The target is barstar from Testudinibacter, an inhibitor of the ribonuclease barnase, with the sequence MEIVLNGDNISCETDFYNELCSQNPDFGFYFGRNLSALKDYIGLLDGYTIKWLNHNRSKNKLMGDYDKIINIFLDRNENILKKELGEHRIINLILC

The starting binder is a nanobody, numbered sequentially along its chain: EVQLVESGGGVVQPGGSLRLSCVASRIDVRNHLMAWYRQTPGNQRDWLATIFFEDRTAYADSVKGRFTVSRDNAKNTVYLQMNSLRPEDTALYYCRDIPRGYWGQGTLVTVSS

Backbone model:
Amino acid sequence: MEIVLNGDNISCETDFYNELCSQNPDFGFYFGRNLSALKDYIGLLDGYTIKWLNHNRSKNKLMGDYDKIINIFLDRNENILKKELGEHRIINLILC
Amino acid sequence: EVQLVESGGGVVQPGGSLRLSCVASRIDVRNHLMAWYRQTPGNQRDWLATIFFEDRTAYADSVKGRFTVSRDNAKNTVYLQMNSLRPEDTALYYCRDIPRGYWGQGTLVTVSS
């Protein structure tokens, strides 16, 4: 399963959630579209490949929120490994 | 074809140190989740350590503080520095490219007096 995030379209935290939710309907209406909600919902992305195209443009515009978002993905992957949940659940985040 | 070649194993006394190397071909270790596992006879391979992009690392509790994973992007190589080795660290050590599922052939570490 693959999600493609267009970094040119991501200028703020809300844009990131819009890009993400447009490609995964399981987030749905009840997803709160903030960092705490992303952390709670991150498991829905288990086993996905996520290509973040032009991520440096997003990084420049998101500023500190970029690192917070990235760390939520990395924290999930670390947890998958430490709790032995299965490598097939690793989220393959590709920064292009 | 992606290949991972481990080296640096050997026989060492308890309390000793070894550095394992994993040389990769046809992938760029800079952008891949690379991990170290080990296996004793009759058991599953156990995860030990992973290096993520931007050099973020994670460790199993059994090796945290004793083992350090790192990489040299210029040499396309991932390392496992193993310190304060114990007899229970005796195992066959494997390098793994987690996203692609590749394994190396392993390098043997024996910790005995």
């Amino acid at each position: 399963m693959e999600i493609v995030l267009n970094g040119d379209n991501i200028s703020c935290e809300t844009d990131f959630y819009n890009e993400l939710c447009s490609q995964n309907p399981d987030f749905g209406f009840y997803f709160g579209r903030n960092l705490s909600a992303l952390k709670d919902y991150i498991g829905l992305l288990d086993g996905y490949t996520i290509k973040w195209l032009n991520h440096n443009r997003s990084k420049n515009k998101l500023m500190g929120d970029y690192d917070k978002i990235i760390n939520i993905f990395l924290d999930r992957n670390e947890n998958i490994l430490k709790k032995e949940l299965g490598e097939h659940r690793i989220i393959n985040l590709i920064l292009c | 074809e992606v290949q991972l070649v481990e080296s640096g194993g050997g026989v060492v006394q308890p309390g000793g140190s070894l550095r394992l190397s994993c040389v990769a071909s046809r992938i760029d270790v800079r952008n891949h989740l690379m991990a170290w596992y080990r296996q004793t006879p009759g058991n599953q391979r156990d995860w030990l350590a992973t290096i993520f992009f931007e050099d973020r690392t994670a460790y199993a509790d059994s090796v945290k503080g004793r083992f350090t994973v790192s990489r040299d992007n210029a040499k396309n190589t991932v390392y496992l520095q193993m310190n304060s080795l114990r007899p229970e660290d005796t195992a066959l050590y494997y390098c793994r490219d987690i996203p692609r599922g590749y394994w190396g052939q392993g390098t043997l570490v024996t910790v005995s007096s």

Every structure and binding effect described here is computed, and none has been measured.

We begin with H32Y in CDR1, which is expected to enhance affinity. Neither the histidine nor the tyrosine holds a steady contact with barstar, so the contacts leave the gain unexplained. This mutant becomes the template, our name for the best design so far, on which new substitutions are made.

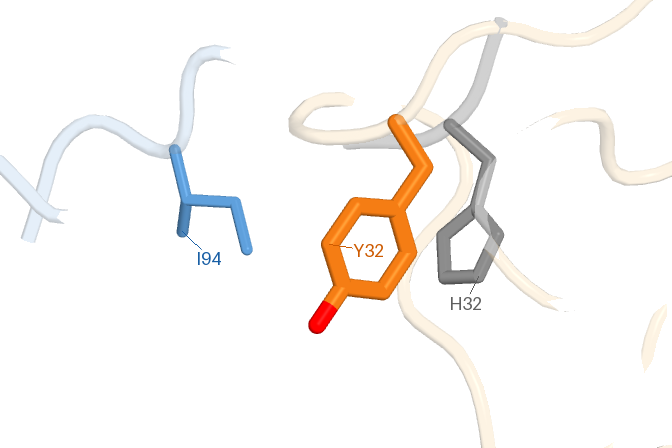
H32Y near barstar's I94, with the old side chain in gray, the new one in orange and target residues in blue. The close-ups each come from a single predicted structure, whose polar contacts are dashed; some don't hold up in repeat predictions, and the text doesn't count them.

Y32L + E54R + Y59E + R96E is expected to reduce affinity sharply, and yields no reliable model of the complex. In the template, the binder's R96 forms a salt bridge with barstar's E87, so a glutamate there would set acid against acid. That is a plausible cause, though any of the other substitutions could contribute.

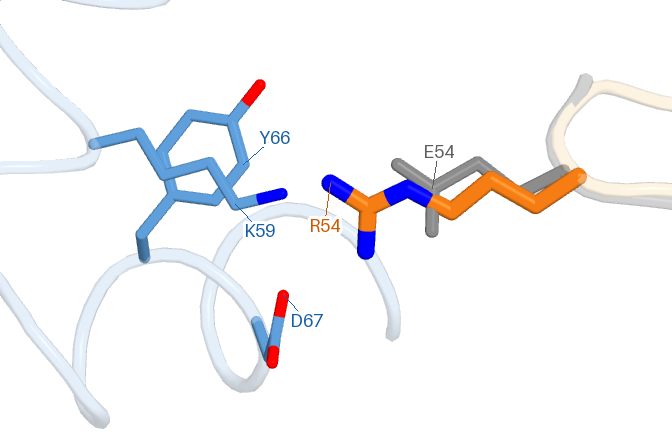
E54R, laid onto the template's pose, with barstar's K59, Y66 and D67.

For F53M + R56Y + R96Q + P99W, we again expect a large loss of affinity, with the binder's placement uncertain. The binder's F53 normally rests on a hydrophobic patch made of barstar's I70, L74, L93 and L95, and its two arginines pair with barstar's D75, E78 and E87. The mutant removes that ring and both charges at once, so we cannot apportion the damage.

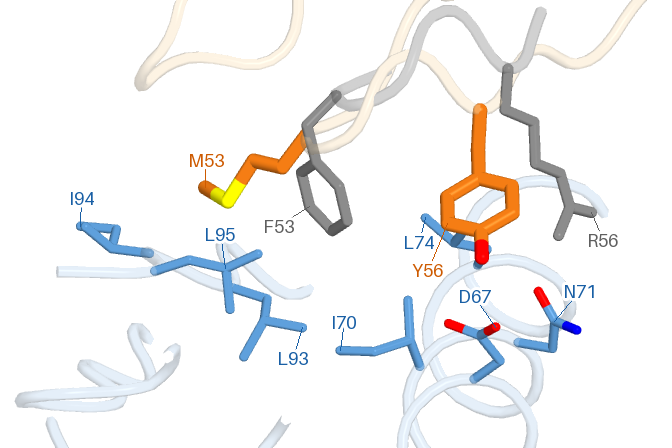
R56Y and F53M among barstar's D67, I70, N71, L74 and L93 to L95.

E54D, in CDR2, is expected to reduce affinity greatly and leaves no dependable pose. The substitution keeps the charge and shortens the side chain by one carbon. Since the original glutamate only grazes barstar's K59, the contacts do not account for so large an effect.

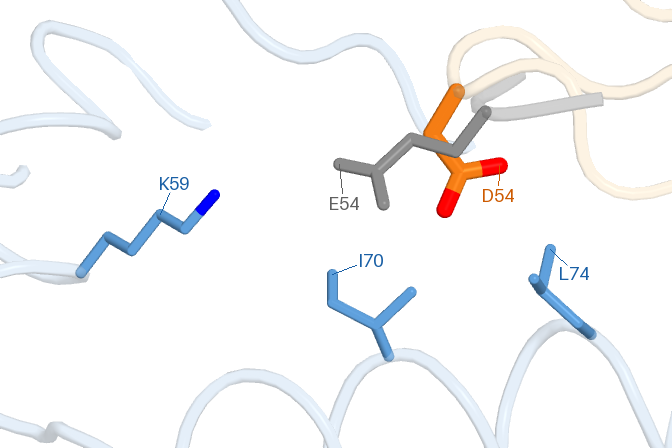
E54D with barstar's K59, I70 and L74.

With T50I, also in CDR2, affinity is expected to stay about the same. Threonine and isoleucine both lie against barstar's L81, and trading a hydroxyl for more hydrocarbon apparently adds little. We keep the threonine.

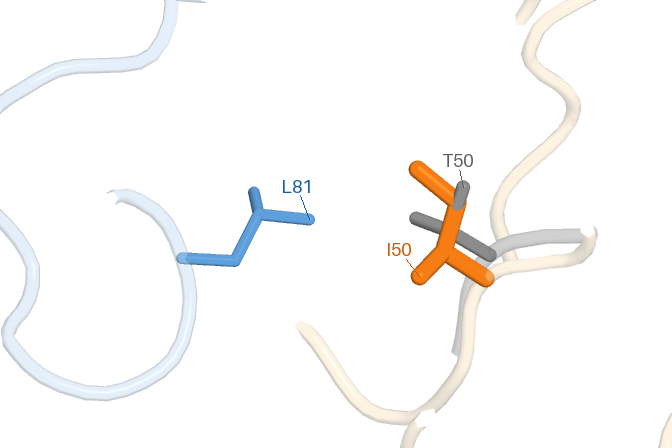
T50I beside barstar's L81.

Y59P is likewise expected to leave affinity essentially unchanged. Either residue merely brushes barstar's K82. A close approach between that lysine and the binder's like-charged K64 disappears, but with no net benefit, and the template stands.

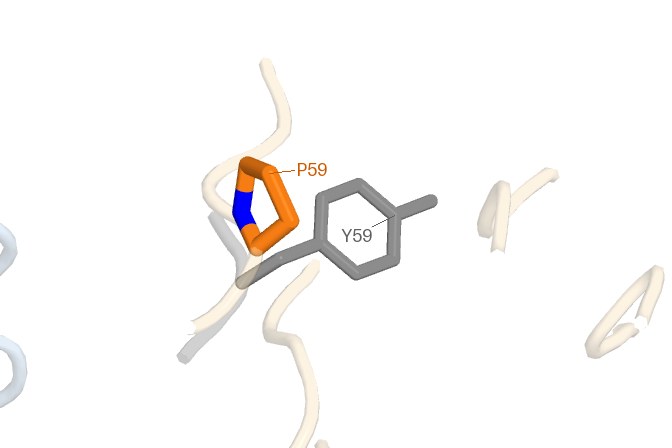
Y59P, with no target residue close enough to be drawn.

Back in CDR1, L33Q is expected to enhance affinity substantially. The leucine hardly reaches barstar's N77 and I90, whereas the glutamine hydrogen-bonds to N77 and to the backbone of barstar's I91. The binder's N31 also packs against barstar's L95 and makes a backbone-to-backbone hydrogen bond with it, while the binder's P99 gains contact with barstar's I90.

Some packing by the binder's T50, F52 and F53 is lost. The likely lesson is that an amide can satisfy polar groups that leucine cannot, and may help seat CDR1 against the target's strand. This is our new template.

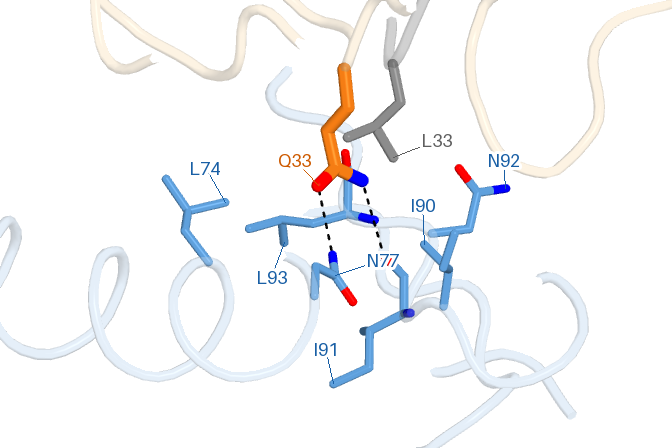
L33Q with barstar's L74, N77 and I90 to L93.

A steep fall in affinity is expected from F52R + R56Y + R96Y + P99S, which cannot be placed on the target with confidence. It takes away the arginines that pair with barstar's acids, and puts a charge where the binder's F52 packs on barstar's L74 and E78. Either change could be costly, but neither is isolated here.

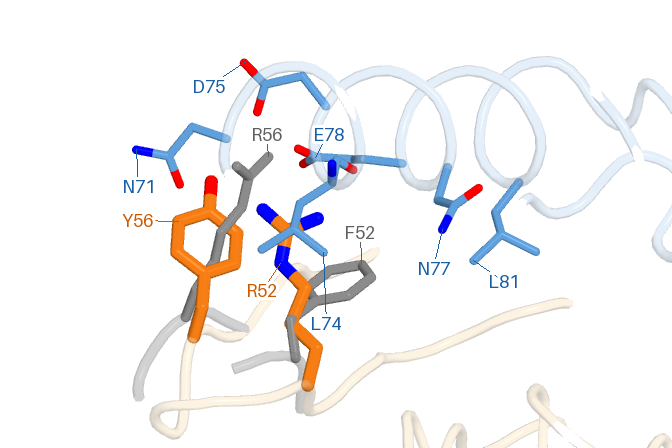
F52R and R56Y with barstar's N71, L74, D75, N77, E78 and L81.

R56H on its own is expected to reduce affinity severely, again without a trustworthy pose. The arginine hydrogen-bonds to barstar's N71, lies along L74 and forms salt bridges with both D75 and E78. Histidine is shorter and mostly uncharged, so it probably cannot serve this acidic stretch of helix.

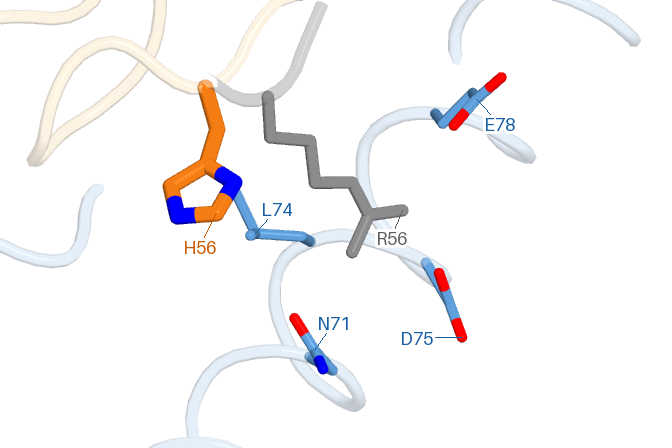
R56H facing barstar's N71, L74, D75 and E78.

In CDR3, P99M is expected to reduce affinity considerably. Proline touches barstar's I90 and N92; methionine keeps N92 and exchanges I90 for I94. The binder's R96 and I98 pick up some packing, but its N31 loses both the backbone hydrogen bond and the packing with barstar's L95. A long side chain here may dislodge the neighboring CDR1.

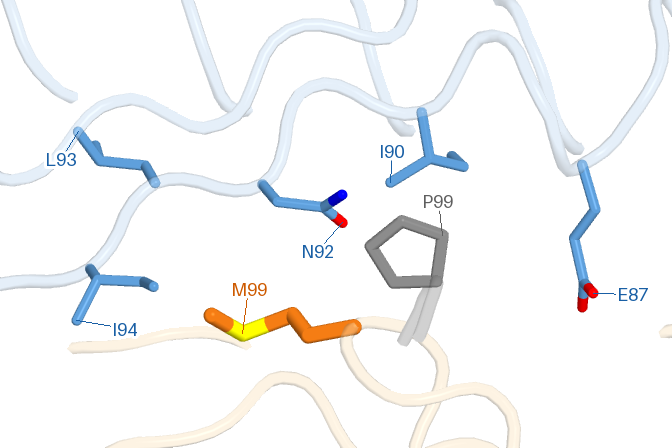
P99M with barstar's E87, I90 and N92 to I94.

F52L, too, carries a large expected loss of affinity, and no clear binding arrangement emerges. The phenylalanine lies across barstar's L74 and E78. Leucine is also hydrophobic, which suggests that the size or flat face of the ring is what suits this helix surface.

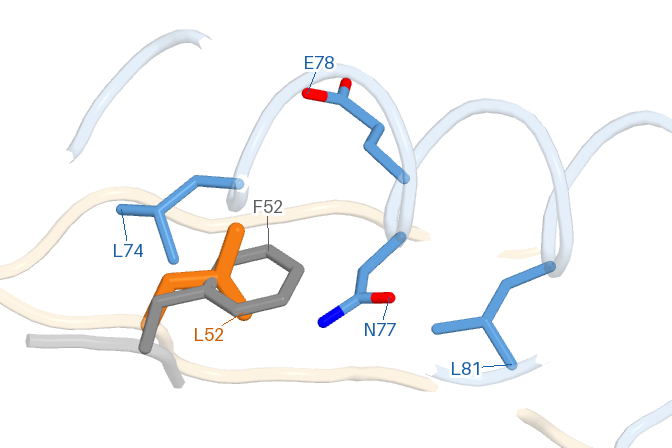
F52L with barstar's L74, N77, E78 and L81.

E54L + A58V + I98L + P99G is expected to enhance affinity. Position 54 gives up a salt bridge, present in the current template, with barstar's K59, and packs instead on D67 and I70. Valine at 58 keeps barstar's E78 and adds K82, while leucine at 98 keeps I90 and adds L81.

Glycine at 99 loses proline's packing and only skims barstar's E87, and the binder's F52 regains contact with barstar's N77. Broader nonpolar contact may explain the gain, though no single substitution can claim it. All four go into the template.

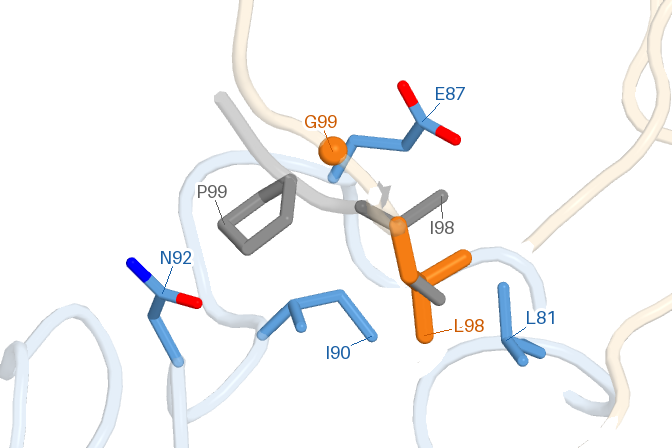
I98L and P99G with barstar's L81, E87, I90 and N92.

We expect Y32H + Q33N + L54E + G99P to reduce affinity markedly. The binder's Y32, which by now packs on barstar's I94, gives way to a histidine with no stable contact. Asparagine at 33, one carbon shorter than glutamine, makes neither of its hydrogen bonds, and position 54 shifts from barstar's D67 and I70 to L95. The binder's N31 lets go of L95 too. New packing, including proline against barstar's I90, apparently cannot compensate.

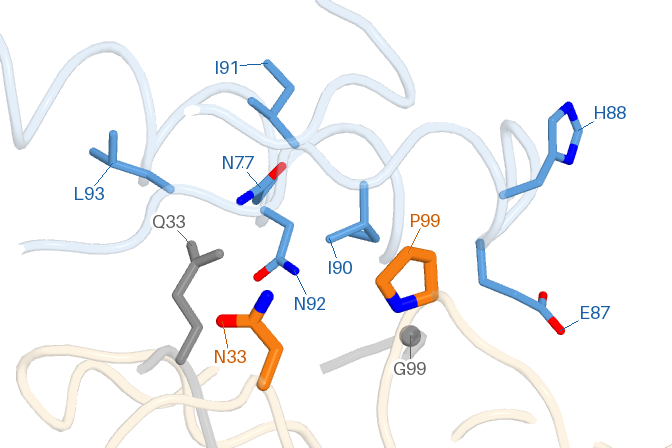
Q33N and G99P with barstar's N77, E87, H88 and I90 to L93.

Y32S is expected to reduce affinity by a wide margin. Serine has no lasting contact with barstar's I94, the binder's N31 loses its hydrogen bonds to barstar's L95, and the binder's L98 comes off barstar's L81. The tyrosine may therefore support contacts beyond its own.

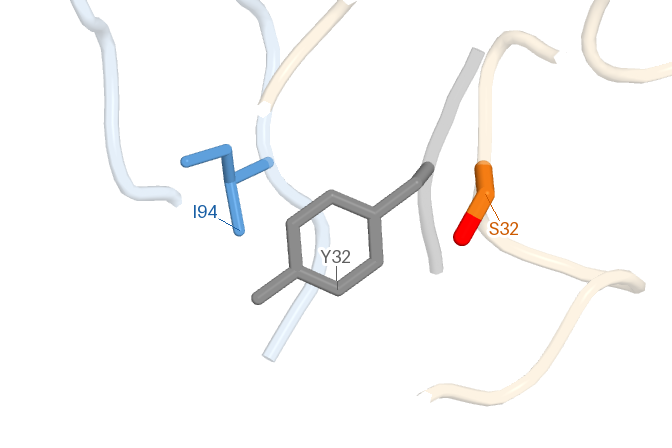
Y32S near barstar's I94.

With G99L, the expected reduction in affinity is also large. Leucine packs on barstar's N92, and several other contacts appear, including a hydrogen bond from the binder's Q33 to that residue. Yet the binder's N31 slides from barstar's L95 to I94, losing its hydrogen bonds. As with methionine, bulk at 99 seems to gain local contact at the expense of CDR1.

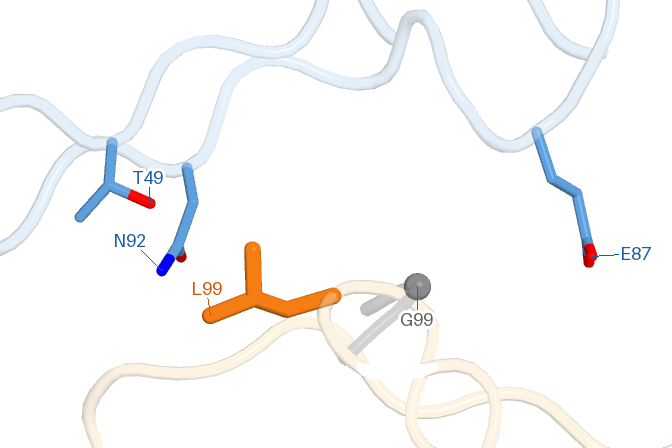
G99L with barstar's T49, E87 and N92.

Y32I is expected to reduce affinity strongly. Isoleucine does not maintain the contact with barstar's I94, and the binder's N31 again parts from barstar's L95, although the binder's T50 recovers its contact with barstar's L81. Hydrophobicity alone appears insufficient at position 32.

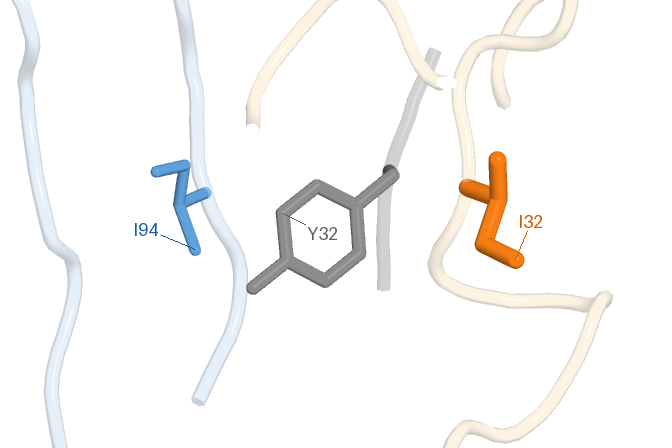
Y32I near barstar's I94.

For Q33M + L54K + R56Q + R100Y, we expect a major drop in affinity and obtain no convincing complex. Methionine cannot reproduce glutamine's hydrogen bonds, and position 56 loses its charge. The mutant also alters the binder's L54, which covers barstar's I70, and its R100, which hydrogen-bonds to the backbone of barstar's I90 and packs on N92. Their separate costs are unknown.

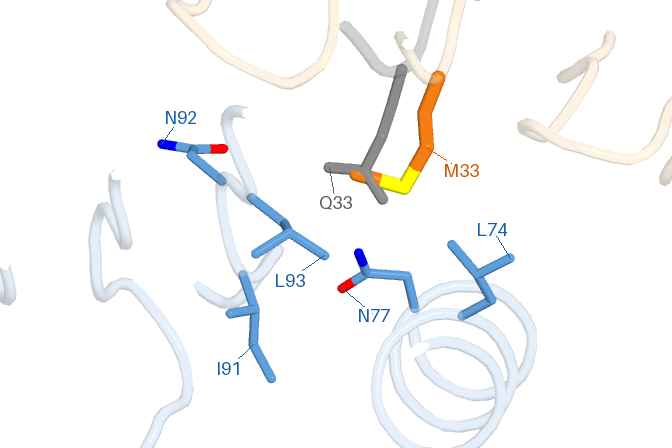
Q33M with barstar's L74, N77 and I91 to L93.

N31R + F52I + F53M + L98F is expected to reduce affinity heavily. Arginine at 31 touches barstar's I94 in place of bonding to L95. Isoleucine at 52 retains only barstar's L74, methionine at 53 retains only L93 and L95, and the binder's L54 loses barstar's D67 and I70. Phenylalanine at 98 keeps leucine's partners, so the damage probably lies in CDR1 and CDR2.

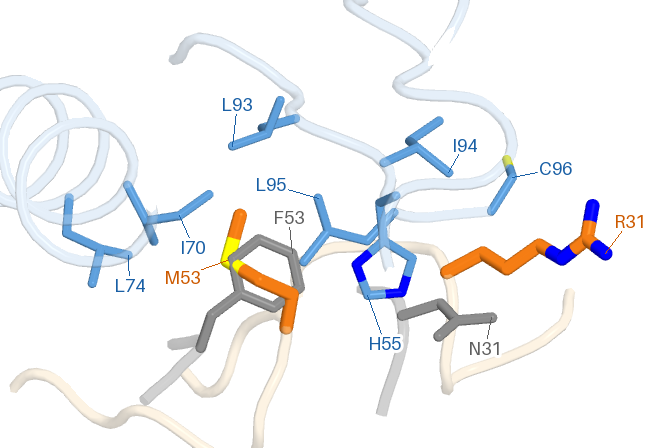
F53M and N31R with barstar's H55, I70, L74 and L93 to C96.

Y32H alone is expected to reduce affinity, though less than serine or isoleucine at this position. Histidine still packs on barstar's I94, so the contacts do not explain its shortfall. A ring may preserve part of tyrosine's role, with the larger ring fitting better.

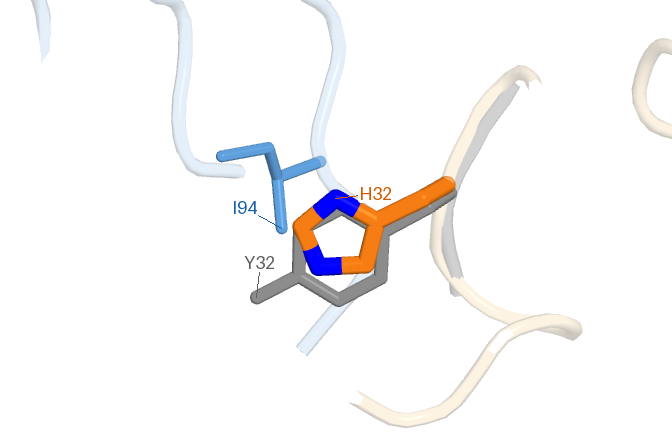
Y32H beside barstar's I94.

The best design overall is thus H32Y + L33Q + E54L + A58V + I98L + P99G. It has a confidently modelled interface and is expected to enhance affinity greatly over the starting nanobody.

Its sequence is EVQLVESGGGVVQPGGSLRLSCVASRIDVRNYQMAWYRQTPGNQRDWLATIFFLDRTVYADSVKGRFTVSRDNAKNTVYLQMNSLRPEDTALYYCRDLGRGYWGQGTLVTVSS

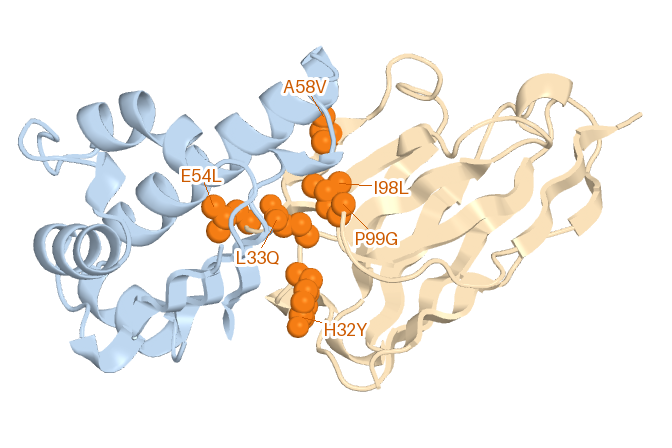
The whole final complex, with barstar in pale blue, the binder in pale orange and the side chains that differ from the start as orange spheres.

So what does barstar want from a binder? Along its strand, the predictions favor hydrogen bonds to the backbone: the binder's N31 to barstar's L95, and a glutamine at 33 reaching both I91 and the side chain of the helical N77. Between those binder residues they favor tyrosine at 32, against barstar's I94.

Over the hydrophobic surface of barstar's I70, L74, L81, I90, L93 and L95, they favor phenylalanine at binder position 52, accompanied by F53, L54, L98 and the framework's W47, with V58 alongside. Barstar's acids are matched by arginines, the binder's R56 for D75 and E78 and its R96 for E87, which also hydrogen-bonds to the framework's Y37. The binder's R100 adds a bond to the backbone of barstar's I90. Of these, only F52 and R56 are shown to matter by single substitutions.

The predictions argue against giving up the ring at binder position 52, the arginine at 56 or the tyrosine at 32, and against long side chains at 99, where the best design has glycine. Above all, they disfavor extra contacts that come at the price of the backbone pairing between the binder's N31 and barstar's L95.